# Side-chain edits to a minibinder against an HTH IS408-type domain

The target is the HTH IS408-type domain-containing protein from Ferrimicrobium.

Target sequence: MRKIEEVLRLSAQGKSVRVISRETGVSRPSVATYLEKAAEHEIGWPLPAGMDVQALEQLLFAAVETPKSTPVIPNWQEVATEIQAHNRP

Starting binder sequence: HLFDKNFILLSLVYDEEDEVYRMTASFKGRIYDFIFEYDADGDVLYVLASRRENGKIVPLAFFDESMGKLGLENLSIDELIIIAKIMLRRIQ

A model of the two together, with the target as the first chain:
Amino acid sequence: MRKIEEVLRLSAQGKSVRVISRETGVSRPSVATYLEKAAEHEIGWPLPAGMDVQALEQLLFAAVETPKSTPVIPNWQEVATEIQAHNRP
Amino acid sequence: HLFDKNFILLSLVYDEEDEVYRMTASFKGRIYDFIFEYDADGDVLYVLASRRENGKIVPLAFFDESMGKLGLENLSIDELIIIAKIMLRRIQ
């Protein structure tokens, strides 16, 4: 299926997870997973030259992974702590 | 402890049609776009981030934990800016 490619393309257009999910038929959690995996491998839109859908799927979901970077995921506990500190009277 | 002086908020708007906040910010000379989107039940926050790079959009999309467990529901605009600043610092 070309759904992974479509998810990346729509995300690059500034579409929300809700909109991407509706247009592709992919669940919202799966959309988020696809985008997280793409970020881990620094795969953006347009796709690298010569990359087809099978190569993209193999890269993102191979059993033996060598991600190029760790995605920027906030520690939500630290976020909560900082927000509470800023709102304390 | 203000967050980084290299952070410049360029725009922040609520998109009523898509029910999301859309933010654009500059950080250390690069432009980042954010979408803050609550799940249908309102207890999960998705934060979608991307970097503009020489005609390419690089996703930094993130899947978050349930905000209801952490007491983070109904975040204000200032709180969304805090999240963006934390995320941008971790990129370095």

Every structure here, like every gain, loss and neutral result, is computed rather than measured.

1. The first candidate carries E37K, in strand 3 of the binder. The original glutamate lies against target S16, V17 and R18, hydrogen-bonds to the backbone of V17 and R18, and forms a salt bridge with R18. The edit is predicted to be severely damaging, and the starting design remains the running best. No reliable bound arrangement emerges, probably because lysine cannot accept hydrogen bonds from backbone NH groups and brings a positive charge up to an arginine.

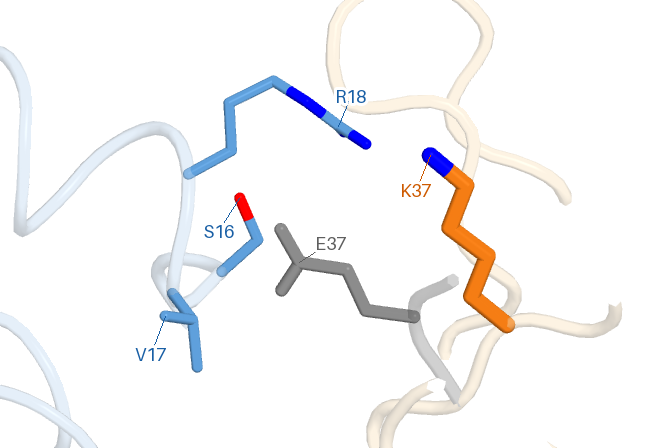
E37K laid onto the earlier design's pose by target S16, V17 and R18, with the old side chain gray, the new one orange and target residues blue. The close-ups each come from a single predicted structure, whose polar contacts are dashed; the text counts only contacts that most of the models share.

2. A40P changes a binder loop alanine that only grazes target R28. It is predicted to stabilize the complex and is carried forward in the running best. The proline makes no lasting target contact, but other contacts shift. Binder E19 and D41 gain salt bridges with target R18 and R28, respectively, and binder L60 meets target E42. Target R18 loses its salt bridge to binder E37 and its hydrogen bond to the backbone of binder Y38, while binder L48 leaves target V17. Proline restricts the backbone, so it may help by holding the loop in a useful shape.

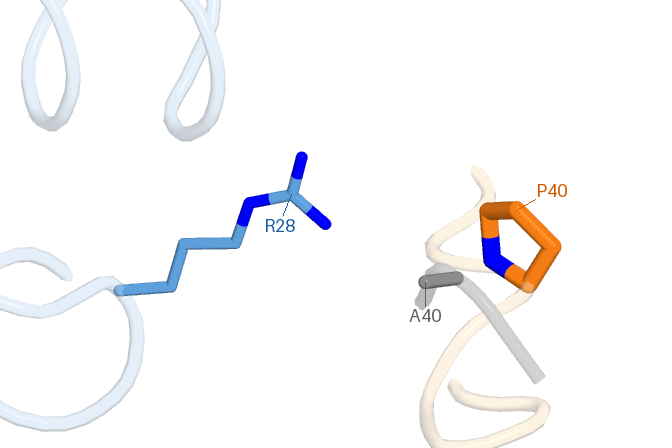
A40P in the binder, shown with target R28.

3. E37K is now made alongside the proline, where binder E37 touches target S16 and V17 and hydrogen-bonds to the backbone of V17 and R18. The result is a large predicted loss, and the edit is dropped. The binder cannot be placed with confidence. Since the running best has no salt bridge at this position, the backbone hydrogen bonds look like an important part of what glutamate supplies.

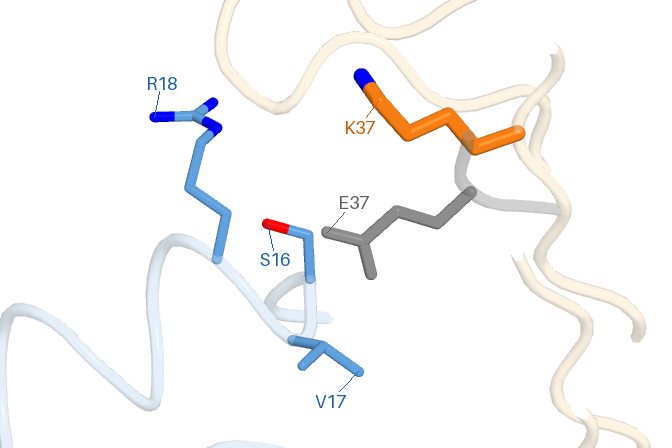
E37K overlaid on the earlier design's pose, with target S16, V17 and R18.

4. E37D shortens the same glutamate, which rests against target S16 and V17, while keeping its charge. The modelled interaction gets weaker, so E37 stays. Aspartate still hydrogen-bonds to the backbone of target V17 and R18 but no longer packs against V17. Binder D41 also loses target R28, and binder K56 loses target G44 and P46. A shorter side chain may force the binder to shift to reach the same backbone groups.

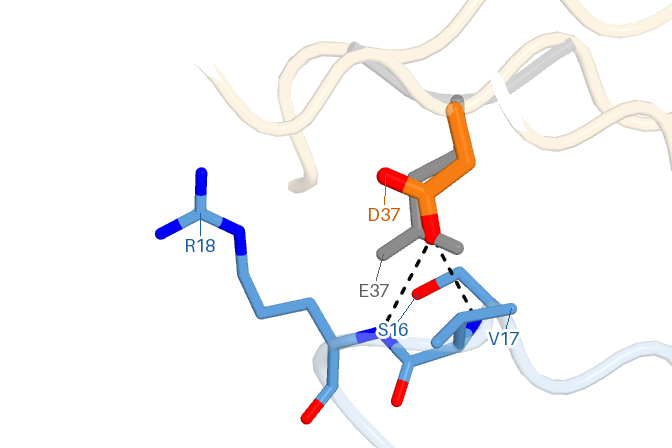
E37D beside target S16, V17 and R18.

5. E37L puts a nonpolar side chain in place of the carboxylate that bonds to the backbone of target V17 and R18. This is predicted to destabilize the complex greatly, and the running best is unchanged. There is no dependable model of the new contacts. Leucine has neither a positive charge nor a side-chain acceptor, which suggests that removing the carboxylate is harmful even without charge repulsion.

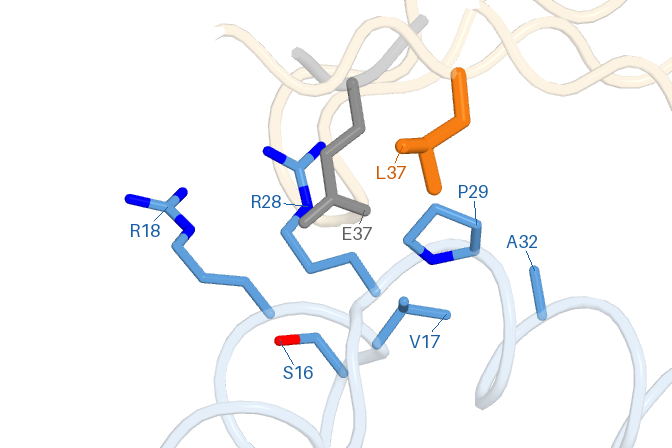
E37L with target S16, V17, R18, R28, P29 and A32.

6. F62A removes an aromatic ring in binder strand 5 that lies against the target's helical residues A32, L35 and E36. The edit is predicted to be tolerated, with no clear gain, and is not kept. Alanine touches the same residues and adds a hydrogen bond from its backbone to target E36. Binder Y46 and L48 gain contacts while D41, V58 and P59 lose some, so rearrangement may make up for the missing ring.

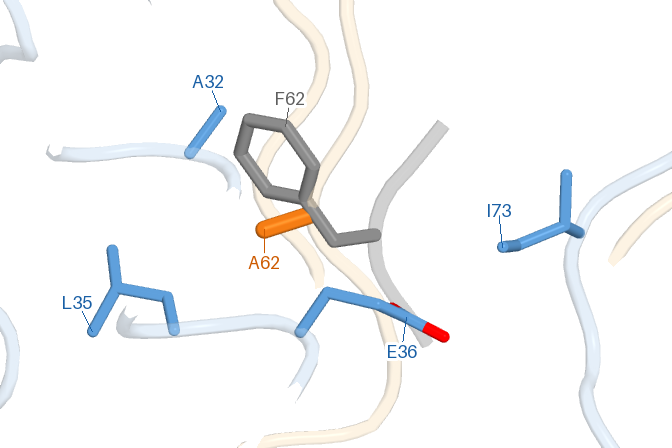
F62A among target A32, L35, E36 and I73.

7. D18L replaces a binder loop aspartate whose backbone hydrogen-bonds to target R18. A large predicted loss follows, and the aspartate is retained. The candidate has no trustworthy bound pose. A backbone contact alone does not explain such sensitivity to the side chain; perhaps aspartate shapes the loop, or its charge suits this basic stretch of the target.

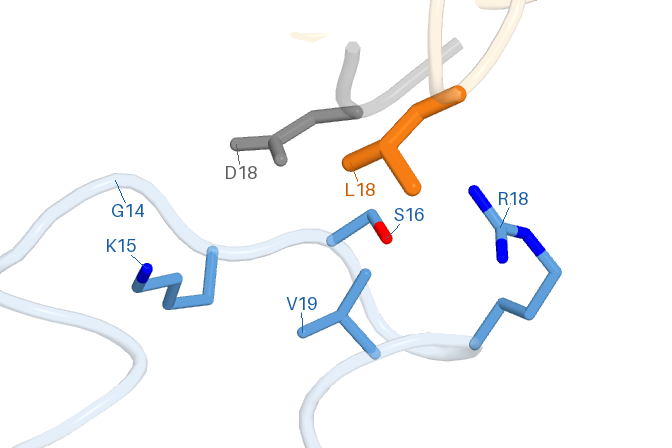
D18L laid onto the earlier design's pose, with target G14, K15, S16, R18 and V19.

8. K56R exchanges one basic residue for another in binder strand 5, where the lysine touches target loop residues G44 and P46. It is predicted to be advantageous and joins A40P in the running best. Arginine keeps those contacts, adds target W45 and hydrogen-bonds to the backbone of target P46 and L47, although binder I86 loses target P74. Its broad guanidinium group probably reaches backbone carbonyls that lysine does not engage.

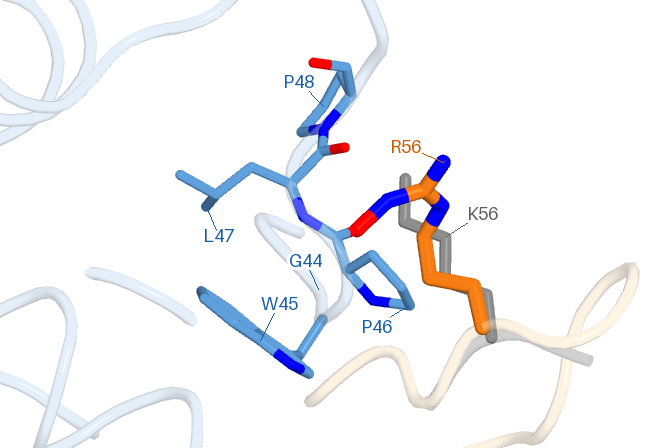
K56R with target G44, W45, P46, L47 and P48.

9. The next candidate adds E37K to A40P+K56R, in which binder E37 still meets target S16 and V17 and bonds to the backbone of V17 and R18. The modelled interaction gets much weaker, and the edit is discarded. Once more no convincing pose is found, so the added hydrogen bonds from binder R56 apparently cannot replace those of the glutamate.

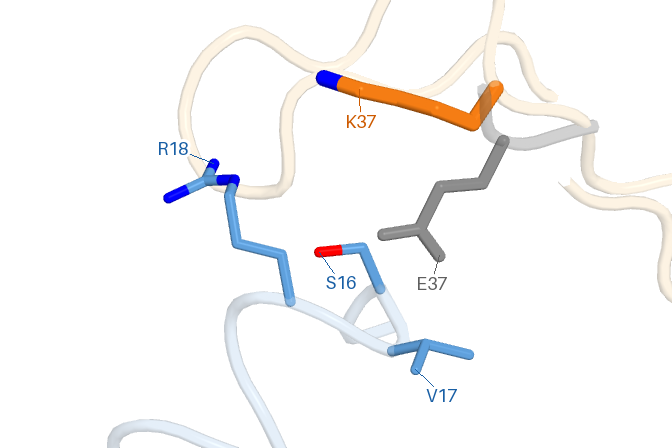
E37K superimposed on the earlier design's pose, beside target S16, V17 and R18.

10. E37D is also made on A40P+K56R, trimming the side chain that reaches the backbone of target V17 and R18. It is predicted to destabilize the complex, leaving the running best as it is. Aspartate touches target S16 and V17 and bonds to the V17 backbone, but misses that of R18. The details differ from candidate 4, yet both results suggest that reach matters here as well as charge.

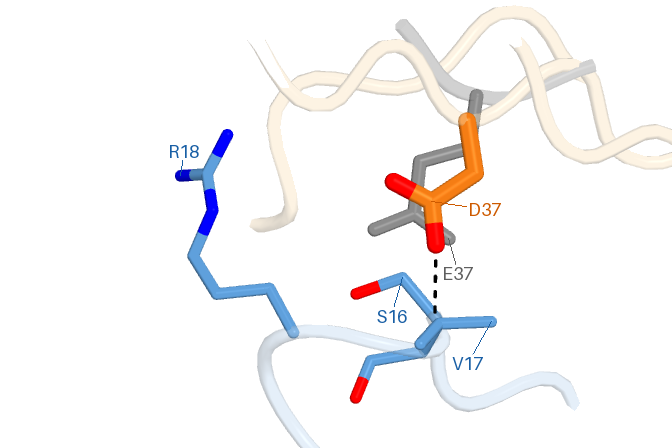
E37D shown with target S16, V17 and R18.

11. D39E lengthens an acidic residue in binder strand 3 that forms a salt bridge with target R28. The outcome is a predicted loss, so D39 stays. The glutamate lies against target R28 and pairs with both R28 and R18, and binder E37 regains its bridge to R18, while binder L60 leaves target E42. These contacts do not readily explain the loss, and they show that extra salt bridges need not improve a prediction.

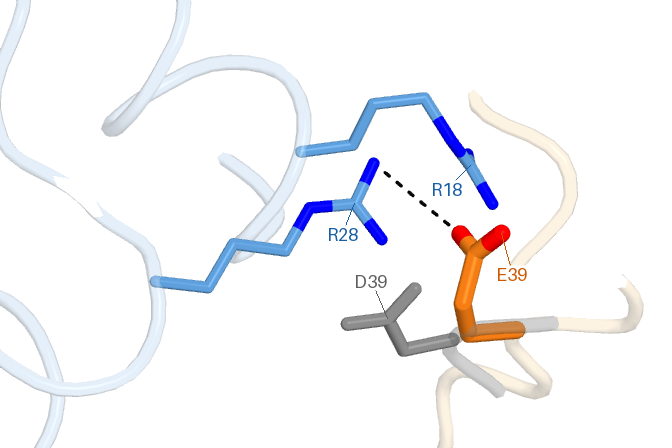
D39E with target R18 and R28.

12. E65G removes a side chain in binder strand 5 that rests against target W76. The predicted effect is neutral, and the edit is not carried forward. Glycine only brushes W76, while binder D39 settles against target R28 and binder R89 pairs with target E78. Either the glutamate's contact contributes little or these additions offset its loss.

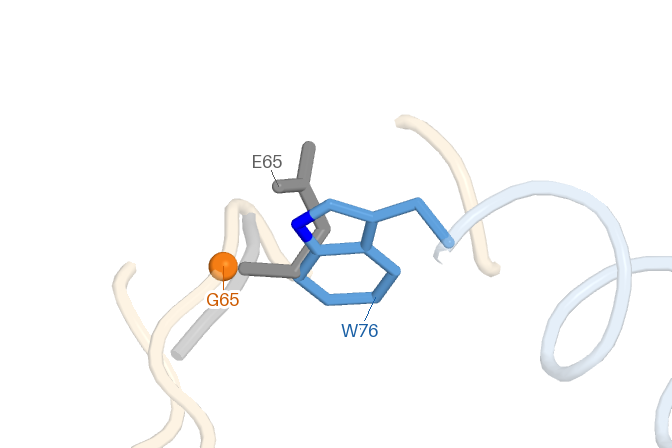
E65G shown with target W76.

13. E19K reverses the charge of a residue in binder strand 2 that forms a salt bridge with target R18. The modelled interaction stays about as strong, and the running best stands. Lysine makes scant contact with R18, and binder R56 loses its hydrogen bond to target L47. This salt bridge seems dispensable, as ion pairs exposed to water often are.

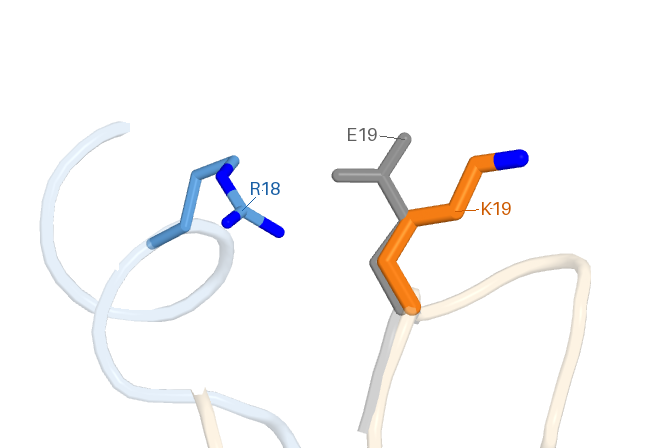
E19K shown with target R18.

14. L60V places a smaller, branched side chain in binder strand 5, where leucine touches target E42. It is predicted to be tolerated but offers no clear advantage, so L60 remains. Valine keeps the contact, which may be why little changes. Elsewhere, binder R51 pairs with target E42, binder L2 meets target H86 and binder D39 leans on target R28, without evident benefit.

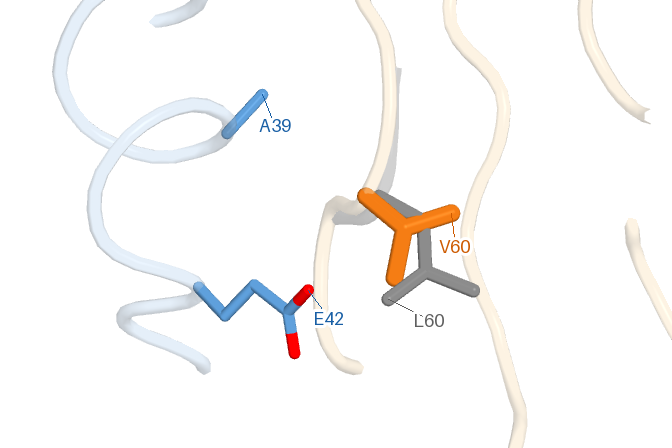
L60V near target A39 and E42.

15. R90I alters the binder's helix at an arginine that lies against target P74. The edit is predicted to be highly damaging and is set aside. The binder's placement becomes uncertain, so the cause cannot be read from new contacts. In the starting design this arginine also pairs with target E78, hinting that its length and positive charge suit the area in a way isoleucine cannot.

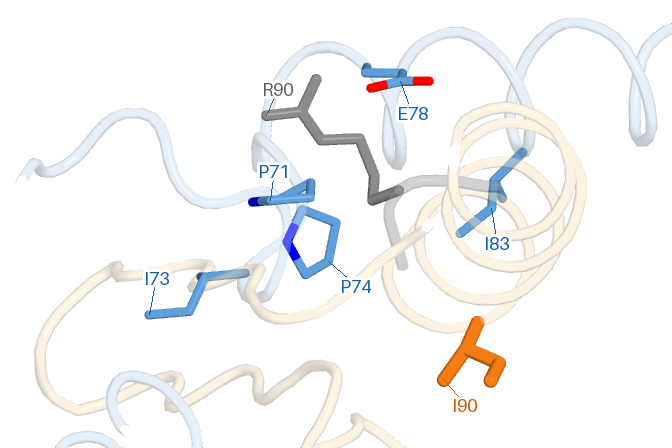
R90I laid onto the earlier design's pose, with target P71, I73, P74, E78 and I83.

16. E65M swaps the binder glutamate beside target W76 for a flexible, nonpolar residue. The modelled interaction gets weaker, and E65 is kept. Methionine finds no consistent partner. Despite some new contacts elsewhere, binder F63 loses target W76, binder L72 loses target I83, and binder R56 loses its bond to target L47. Because glycine is tolerated here, disturbed packing is a likelier cause than the missing glutamate.

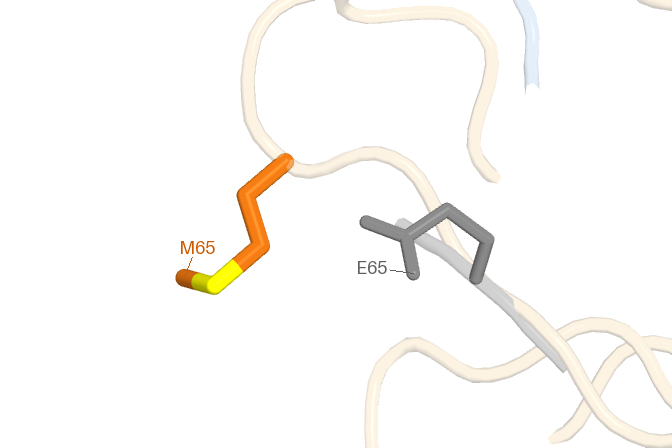
E65M, with the old binder laid onto the new pose and no target residue near enough to draw.

17. D64R reverses a charge in binder strand 5, where the aspartate sits close to the likewise negative target E36. This brings a predicted gain, and the running best becomes A40P+K56R+D64R. Arginine forms a salt bridge with target E36, lies against A32, and hydrogen-bonds to T33 and the backbone of P29. The likely benefit is that repulsion turns into attraction while the longer side chain fits along the target helix.

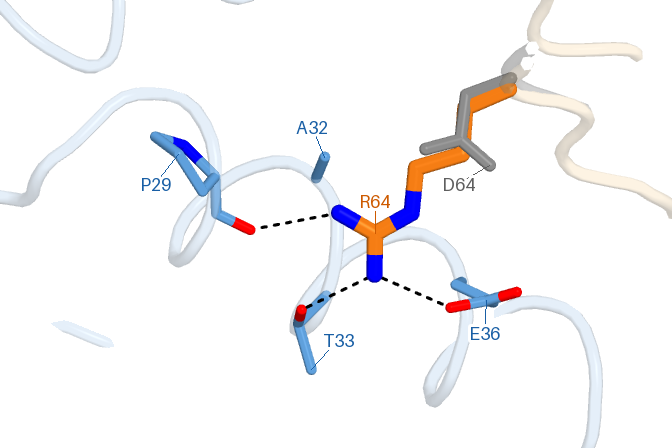
D64R with target P29, A32, T33 and E36.

18. I82T introduces a smaller, polar residue in the binder's helix, where isoleucine touches target E82, I83 and H86. Predicted stability is essentially unchanged, and the edit is not adopted. Threonine reaches the same residues, suggesting that this partly polar patch does not require isoleucine. The backbone hydrogen bond from binder D18 to target R18 also disappears, at no apparent cost.

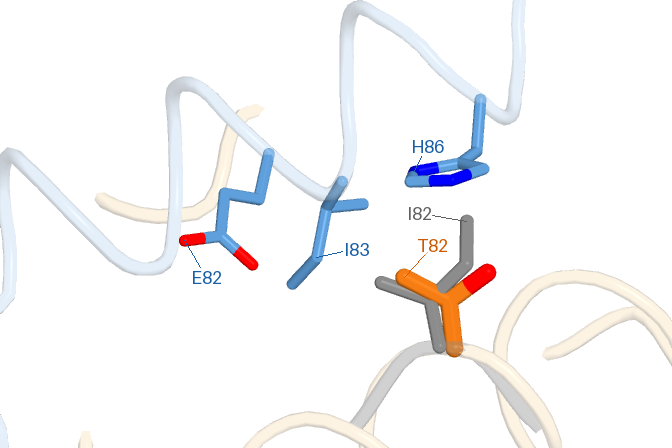
Binder edit I82T beside target E82, I83 and H86.

19. R64W puts a large aromatic ring in place of the binder arginine that engages target P29, A32, T33 and E36. It is predicted to destabilize the complex, so R64 stays. Tryptophan keeps only the contact with A32. Binder V20 and A61 pick up target S16 and I73, respectively, while binder I82 leaves target I83. Bulk alone seems a poor substitute for arginine's charge and hydrogen bonds.

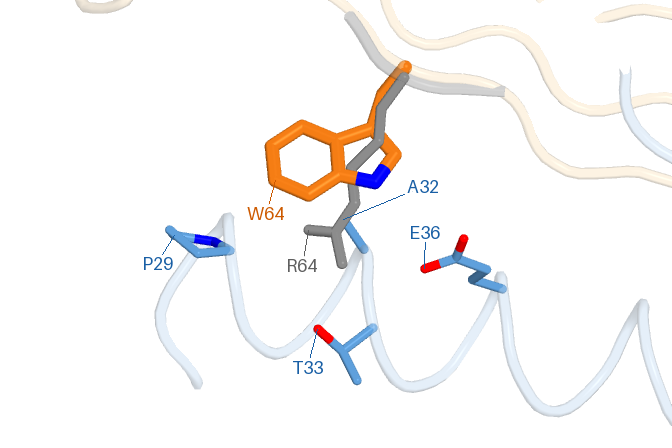
R64W with target P29, A32, T33 and E36.

The best design overall is A40P+K56R+D64R, a large predicted gain over the start, with a confidently modelled interface.

Final binder sequence: HLFDKNFILLSLVYDEEDEVYRMTASFKGRIYDFIFEYDPDGDVLYVLASRRENGRIVPLAFFRESMGKLGLENLSIDELIIIAKIMLRRIQ

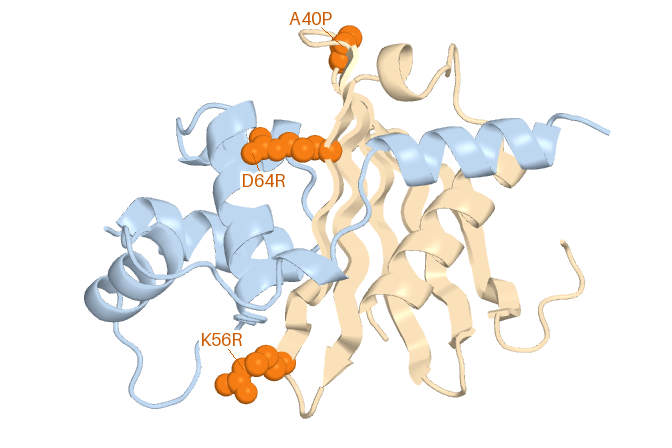
The whole final complex, with the target pale blue, the binder pale orange and the side chains that differ from the start as orange spheres.

Against this target, the predictions favor side chains that hydrogen-bond to its exposed backbone. Binder position 37 is best served by glutamate, whose carboxylate reaches the backbone of target V17 and R18; aspartate fares worse, and lysine or leucine far worse. Arginine is favored at binder position 56, against the target loop from G44 to L47, and at position 64, where it complements target E36 and bonds along the same helix. The predictions also favor keeping binder D18 and R90, though each is compared with only one nonpolar replacement, and placing proline at position 40, probably for loop shape.

In the final model, binder F63, L70, L72 and the helix cover a largely nonpolar target surface around P74, W76, V79 and I83, and binder I57 pairs backbone to backbone with target W45, but most of these positions are untested. Binder positions 19, 60, 62 and 82 each accept the replacement tried, while position 65 accepts glycine but not methionine. The predictions argue against an acid facing target E36, a longer acid at binder position 39, and hydrophobic replacements for the charged residues at binder positions 18, 37, 64 and 90.